# An antibody Fv against a DUF4224 protein

The target is a DUF4224 domain-containing protein from Planctomycetia.

Target sequence: MARPTHDKPISPDERQLAERLGFVTGKWYWIRRSDGSLSPHLFHRIEVDAQGNYVGQFFVGSFLRRFPLSAAVGEATMPRKR

Starting Fv, with heavy and light chains each numbered sequentially: VH: QVQLQESGPGLVAPSQSLSITCTVSGFSLTSYNVNWVRQPPGKGLEWLGMIAFNDKLYYNSALKSRLSISKDNSKSQVFLKMNSLHTDDTARYYCARTRNDYIKYWGQGTTVTVSS VL: DIVLTQSPASLSASVGETVTITCRASGNLDNDLAWYQQKQGKSPQLLVYYASDLADGVPSRFSGSGSGTQYSLKINSLQPDDFGSYYCQHLGDDRVTFGGGTKLEIK

Here is the predicted structure of the unmutated complex.
């Protein structure tokens, strides 16, 4: 898989790969930050870095930030406001 | 074909206000974030703030009391206003598109000189 | 708030040399660090993102490395077109931070 740009639509193959790895666009995941803390972030899409490792794009506020998929320690269920 | 272009006043007196318009093309302001960055002559880059695709606002905390960022999605324009200008606000002002953890698309910048 | 400290502030080198520019952070960046080149009178241009990923079209003689609080940009086999200023950048949770810059002059 080539390194995707955030300008391209998420292809069915990319989505299927993410789902096989346990990641669904629009779902929340607990991310272990490097200081050991956990924070929940909305998963956007998967990519492969220059070393061949899987990396996920997650929203942190209004920004898409990159985390290794191994930093995601499970799906988070966020309360909805009515 | 992504383009951003800044338009500003050029010369402004101290204590007055600065208004700069960023006109964008090739993308929608409802899908991407636009940052403002300035650079005084011979000096480094300073981030001023951002308006996000969902209208959320972020400001450099040191400048927040003097800054206002807004946009008009239908006109593809982003606006920067800075009040109470000092001569050290003299800089080249850029708008730049981002959605993630780096900034790829920059305008050419517009120079603003604050002088009496 | 994260502070980025670049070193050196300025550097002179000859064509063909290898140079390294460093960026030290006041806290862990989780590899969320980008590098930019800016030539005189031009807008910044992205070189590296996510600490070590090379942007499209950037020559392979540029490379980024590091983790935690220490990051580097290496330029192998320096070319005349490489002179200019270099900036590191971190995206925090609610802000963008730039390093102070490194000016590279070719002898």
């Amino acid at each position: 898989m080539a390194r995707p740009t955030h300008d391209k639509p998420i292809s069915p193959d990319e989505r299927q790969l993410a789902e096989r790895l346990g990641f669904v666009t629009g779902k929340w995941y607990w991310i272990r930050r490097s200081d050991g803390s956990l924070s929940p972030h909305l998963f956007h899409r998967i990519e492969v870095d220059a070393q061949g490792n899987y990396v996920g794009q997650f929203f942190v506020g209004s920004f898409l930030r990159r985390f290794p998929l191994s930093a995601a320690v499970g799906e988070a269920t966020m309360p909805r406001k009515r | 074909q992504v383009q951003l272009q800044e338009s500003g006043p050029g010369l402004v007196a101290p204590s007055q206000s600065l208004s700069i318009t960023c006109t964008v093309s090739g993308f929608s302001l409802t899908s991407y974030n636009v940052n403002w960055v300035r650079q005084p002559p011979g000096k480094g880059l300073e981030w001023l703030g951002m308006i996000a695709f969902n209208d959320k606002l972020y400001y450099n905390s040191a400048l927040k009391s003097r800054l206002s960022i807004s946009k008009d999605n239908s006109k593809s324009q982003v606006f920067l206003k800075m009040n109470s200008l000092h001569t050290d606000d003299t800089a080249r002002y850029y708008c730049a598109r981002t959605r993630n953890d780096y900034i790829k698309y920059w305008g050419q910048g517009t120079t603003v000189t604050v002088s009496s | 708030d994260i502070v980025l400290t670049q070193s050196p502030a300025s550097l002179s080198a000859s064509v063909g040399e290898t140079v390294t520019i460093t960026c030290r952070a006041s806290g862990n960046l989780d590899n969320d660090l980008a590098w930019y080149q800016q030539k005189q009178g031009k807008s910044p241009q992205l070189l590296v993102y996510y600490a070590s990923d090379l942007a499209d079209g950037v020559p392979s003689r540029f490379s980024g490395s590091g983790s935690g609080t220490q990051y580097s940009l290496k330029i192998n086999s320096l070319q005349p077109d490489d002179f200019g200023s270099y900036y590191c950048q971190h995206l925090g949770d609610d802000r963008v931070t730039f390093g102070g810059g490194t000016k590279l002059e070719i002898k």

All structures and binding effects here are computed predictions, not laboratory measurements.

## CDR-H2 and the light chain

Problem, step 1. How does heavy A52→R, in CDR-H2, compare with the starting design?

Solution. It ranks far lower, and the start remains the current lead. The alanine only grazes target S62, and with arginine the complex cannot be modelled reliably. A long, charged side chain probably lacks room beside this target loop.

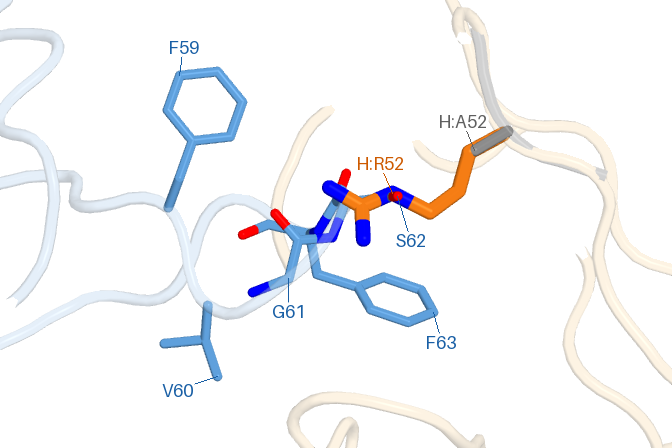
Heavy A52→R is laid onto the earlier pose, with the old side chain gray, the new one orange and target F59 to F63 blue. Throughout, dashed lines are the polar contacts of just the one model drawn; a bond that most other predictions lack is treated as absent in the text.

Problem, step 2. What follows from light Y49→W in the framework together with light G92→E in CDR-L3?

Solution. Predicted binding is reduced, so neither is kept. Tryptophan rests against target R66 as tyrosine did, while glutamate finds no stable partner where glycine brushed target F63 and R65. New contacts form elsewhere, but heavy Y58 loses its hydrogen bonding and packing with target S62. That loss may explain the decline, though neither substitution can be singled out.

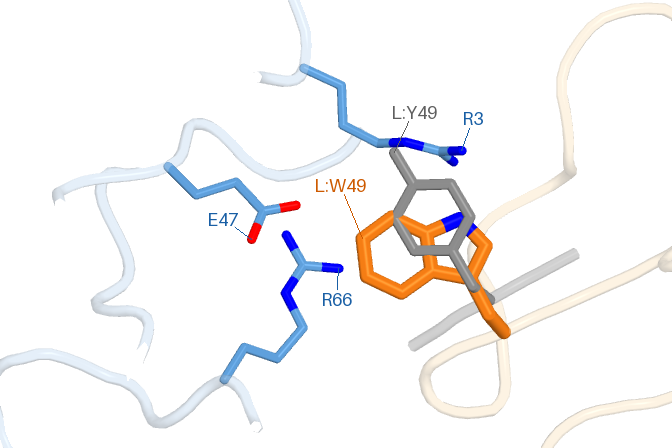
Light Y49→W is shown with target R3, E47 and R66.

Problem, step 3. How does light D53→V, in CDR-L2, fare?

Solution. It is predicted to be strongly deleterious and is dropped. The aspartate hydrogen-bonds to the backbone of target A50 but lies near the like-charged target E47. Valine removes that repulsion, yet yields no dependable binding pose. Its branching close to the backbone may fit poorly here, but the contacts do not settle the cause.

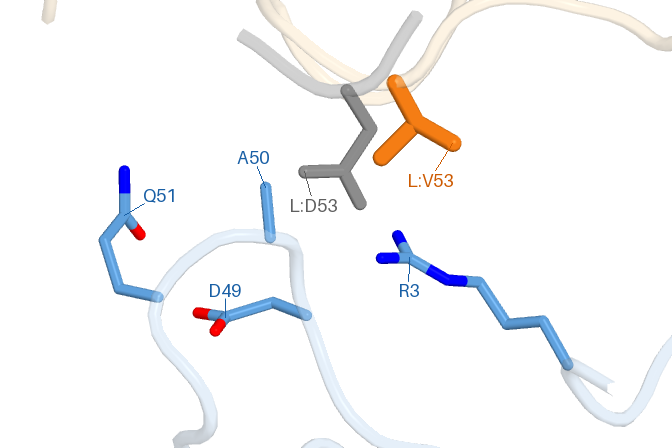
Light D53→V appears with target D49, A50 and Q51.

Problem, step 4. What happens with light Y50→V in CDR-L2 plus light L91→F in CDR-L3?

Solution. The pair comes out behind in the prediction and is discarded. In the current lead, the tyrosine lies against target V55 and R66, and the leucine against target F63 and R65. The variant's placement is uncertain. Valine may cover too little surface, or phenylalanine may crowd its neighbours.

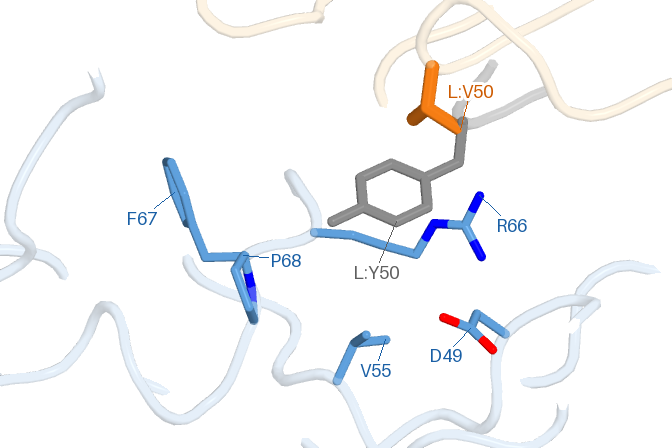
Light Y50→V is drawn with target D49, V55 and R66.

Problem, step 5. Where does heavy N54→E in CDR-H2, combined with light Y50→I, rank?

Solution. It ranks about level, and the current lead stays. Glutamate preserves the asparagine's hydrogen bond to target S62, while isoleucine retains target R66 but lets go of target V55. Elsewhere, hydrogen bonds appear at target H6 and R65, and that between heavy R99 and target L64 disappears. Gains and losses plausibly cancel.

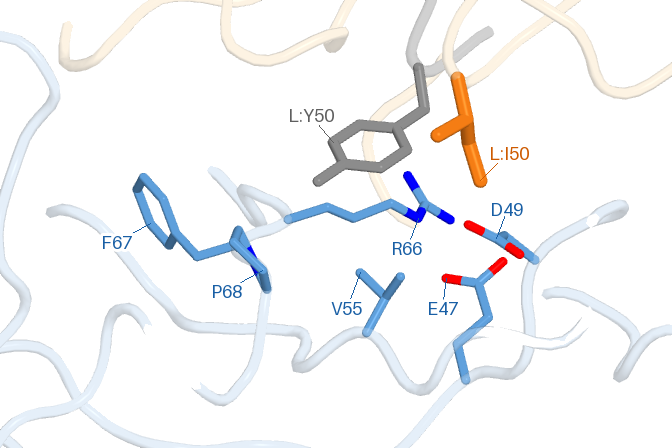
Light Y50→I is shown with target E47, D49, V55 and R66.

Problem, step 6. What is the effect of heavy Y102→V in CDR-H3 with light Y50→F?

Solution. Predicted binding is essentially unchanged, and neither is adopted. Phenylalanine reproduces the packing against target V55 and R66, suggesting that the hydroxyl of light Y50 is dispensable. Heavy V102 gives up the tyrosine's contact with target H6 and only skims target R66, at no evident net cost.

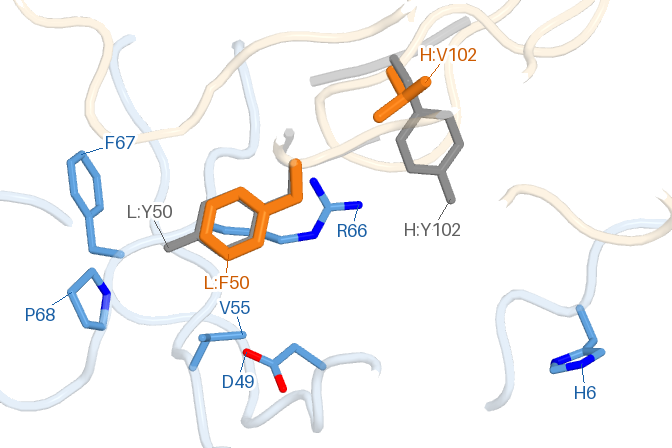
Light Y50→F and heavy Y102→V appear with target H6, V55 and R66.

## CDR-H1 and CDR-H3

Problem, step 7. How does the design respond to heavy N33→T in CDR-H1?

Solution. It falls far behind in the prediction, so asparagine stays. The asparagine hydrogen-bonds to the backbone of target S62, whereas the threonine variant has no trustworthy pose. Threonine is also polar, but it is shorter and branched, and probably cannot reach the same backbone group.

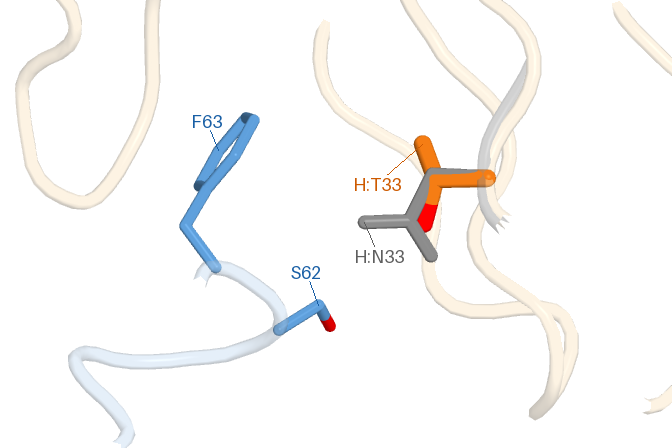
Heavy N33→T is laid onto the earlier pose beside target S62 and F63.

Problem, step 8. What does heavy R99→Y, in CDR-H3, do to the ranking?

Solution. The variant ranks far higher and becomes the current lead. Arginine packs against target L64 and shares a backbone hydrogen bond with it. Tyrosine merely brushes target D7, which does not explain the gain.

The surroundings shift, however. Heavy N100 and light L91 gain backbone hydrogen bonds with target R66 and R65 respectively, and heavy D101 trades its backbone bond to target L64 for packing. The loop may sit better this way, and shedding a positive charge may suit an arginine-rich surface.

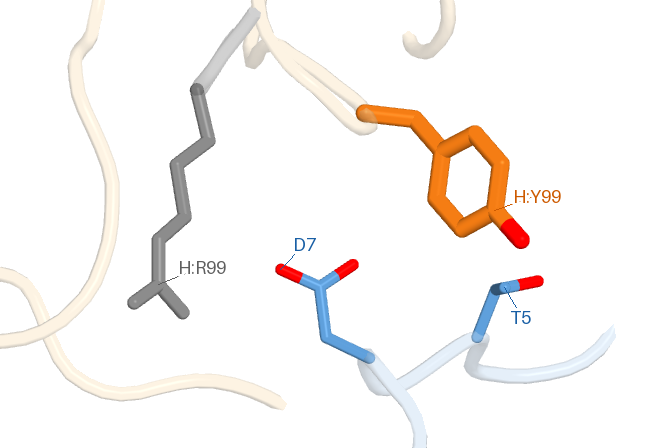
Heavy R99→Y is shown with target T5 and D7, the old binder laid onto the new pose.

## Around target R33, R65 and R66

Problem, step 9. What comes of light D30→E in CDR-L1?

Solution. Predicted binding is improved, and the substitution joins the current lead. Aspartate only hydrogen-bonds to target S34. Glutamate packs against that serine, bonds to its backbone and forms salt bridges with target R33 and R65. The extra methylene apparently brings the same negative charge within reach of the arginines.

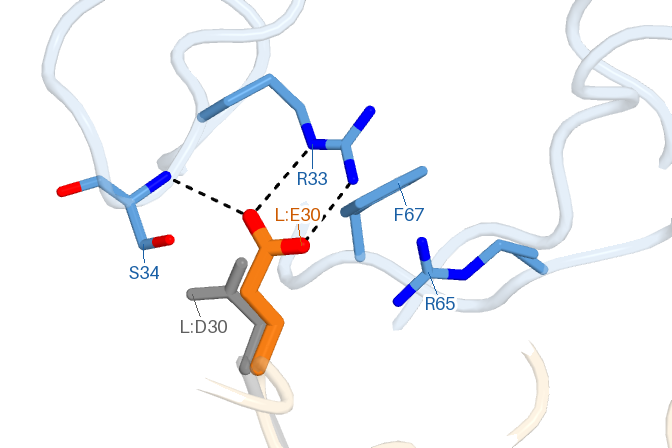
Light D30→E is drawn with target R33, S34 and R65.

Problem, step 10. How do heavy Y102→G and light D93→S, the latter in CDR-L3, perform together?

Solution. They rank far lower and are not kept. Light D93 forms salt bridges with target R33 and R65 and leans on target V60, while heavy Y102 now has only a glancing contact with target R66. The variant cannot be placed with confidence. Losing the charge pairing is a likely cause, although glycine could also loosen CDR-H3.

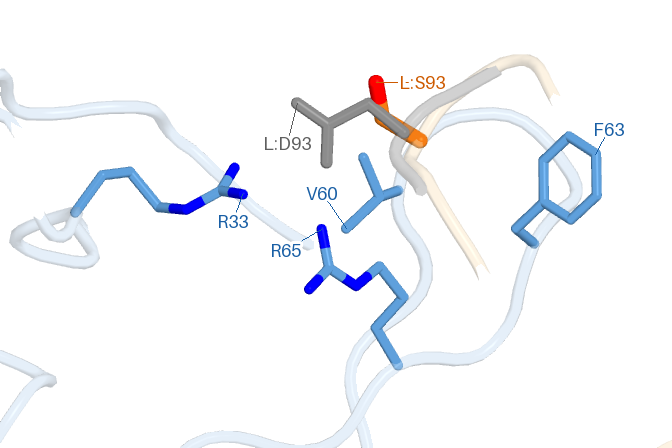
Light D93→S is laid onto the earlier pose with target R33, V60, F63 and R65.

Problem, step 11. What results from heavy T30→L in CDR-H1 with heavy D101→G in CDR-H3?

Solution. The pair is predicted to be beneficial, and both enter the current lead. Threonine grazes target R3, and leucine makes no lasting contact. Glycine gives up the aspartate's salt bridge to target R66 and most of its packing against target L64.

These local changes do not account for the gain. Elsewhere, heavy Y32 moves from target T5 onto target H6 and D7, and heavy M50 reaches target S62. The loops may settle more favorably, but the credit cannot be divided.

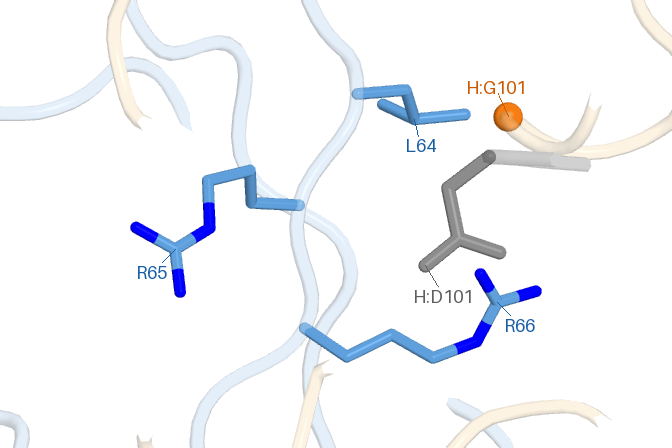
Heavy D101→G appears with target L64, R65 and R66.

Problem, step 12. In this background, what does the reversal light E30→D do?

Solution. It comes out behind in the prediction, so glutamate is retained. Aspartate again bonds only to target S34, and the salt bridges to target R33 and R65 vanish. Agreement with step 9 supports the inference that reach matters here as well as charge.

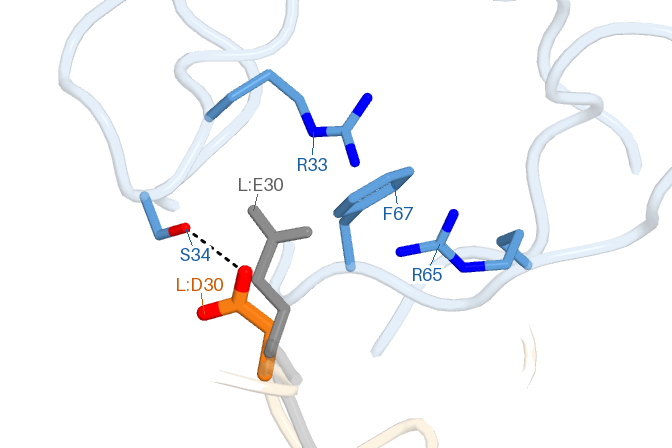
Light E30→D is shown with target R33, S34 and R65.

Problem, step 13. How does heavy N33→P fare alongside light Y49→S?

Solution. Predicted binding is sharply reduced, and both are dropped. No reliable complex emerges. Proline lacks the side-chain amide that bonds to the backbone of target S62, and serine lacks the ring that lies against target R66. Step 7 suggests that losing the asparagine could suffice, leaving the serine's share unknown.

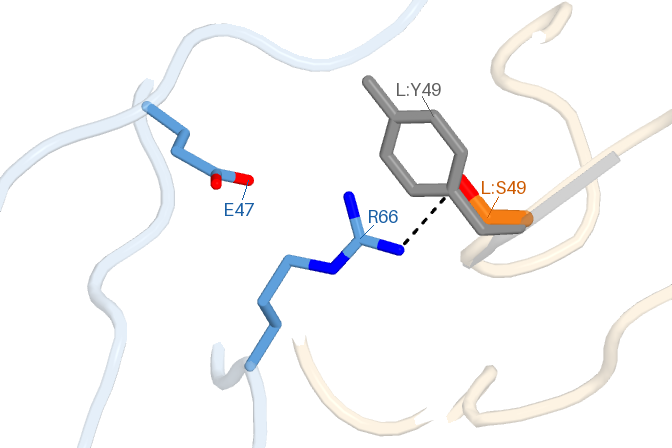
Light Y49→S is drawn with target E47 and R66.

## CDR-L2 and CDR-H1

Problem, step 14. What is the outcome of light D53→L?

Solution. It is predicted to be neutral, and the current lead stands. Leucine keeps the packing against target D49 and A50, shedding both the repulsion from target E47 and the hydrogen bond to the target A50 backbone. Light Y49 gains a hydrogen bond to target E47, while light S52 loses its bond to target Q51. The charge therefore seems dispensable, and the contrast with valine may reflect shape or the changed background.

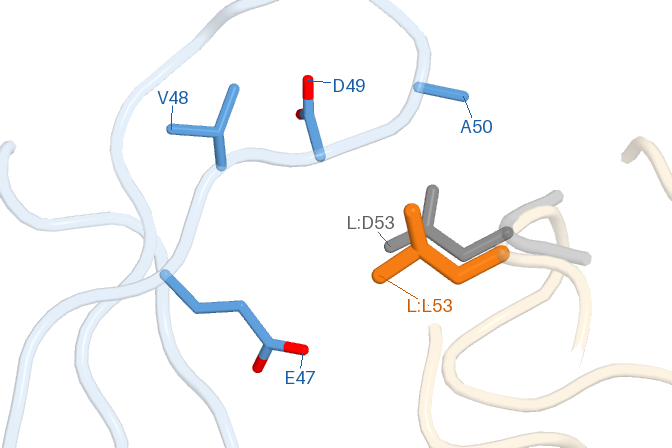
Light D53→L appears with target E47, V48, D49 and A50.

Problem, step 15. Where does heavy Y32→W in CDR-H1, together with light D53→Y, place the design?

Solution. It ranks far lower, and neither is carried forward. Tryptophan covers target T5, H6 and D7 but loses the hydrogen bond that heavy Y32 makes to target D7. Light Y53 keeps contact only with target D49. Heavy N100 also loses its bond to target D7, and light S52 its bond to target Q51. Either larger side chain may be disrupting these polar contacts.

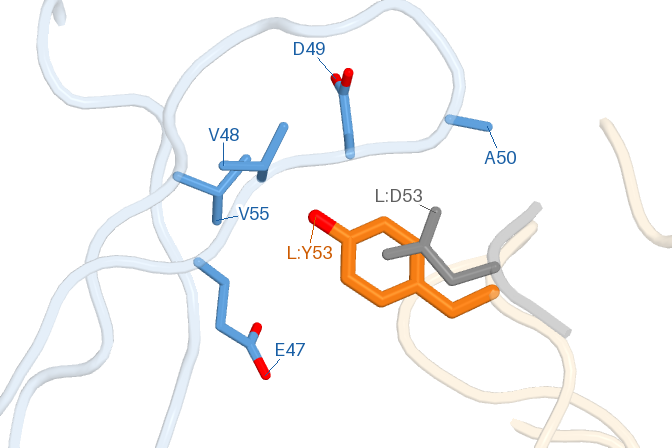
Light D53→Y is shown with target E47, D49, A50 and V55.

## The whole interface

The best design comes from step 11 and ranks far higher than the start, with a confidently predicted interface. It carries heavy T30→L, R99→Y and D101→G, plus light D30→E.

Final sequence: VH: QVQLQESGPGLVAPSQSLSITCTVSGFSLLSYNVNWVRQPPGKGLEWLGMIAFNDKLYYNSALKSRLSISKDNSKSQVFLKMNSLHTDDTARYYCARTYNGYIKYWGQGTTVTVSS VL: DIVLTQSPASLSASVGETVTITCRASGNLENDLAWYQQKQGKSPQLLVYYASDLADGVPSRFSGSGSGTQYSLKINSLQPDDFGSYYCQHLGDDRVTFGGGTKLEIK

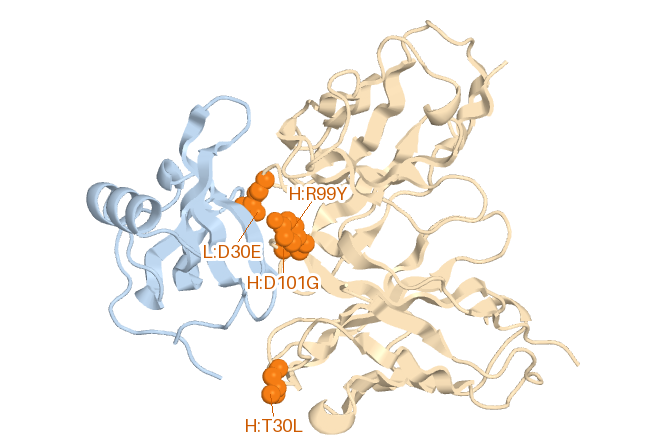
The final complex shows the target in pale blue, the binder in pale orange and the substituted side chains as orange spheres.

The predictions favor acidic side chains around target R33 and R65: light E30, D32 and D93, with glutamate's reach preferred at light 30. They favor asparagine at heavy 33 and a small residue at heavy 52 beside target S62, where heavy Y58 also hydrogen-bonds. In the modelled interface, heavy M50 and light L91 meet target F63, light Y49 and Y50 lie against target R66, and heavy Y32 and R97 hold target D7. Tyrosine is much preferred over arginine at heavy 99, and heavy L30 and G101 are favored as a pair.

Light 50 appears to tolerate phenylalanine or isoleucine, and light 53 leucine. The predictions disfavor arginine at heavy 52, threonine at heavy 33 and valine at light 53. On evidence from paired substitutions only, they also argue against removing the charge at light 93 or adding bulk at heavy 32, light 49, light 53 or light 91.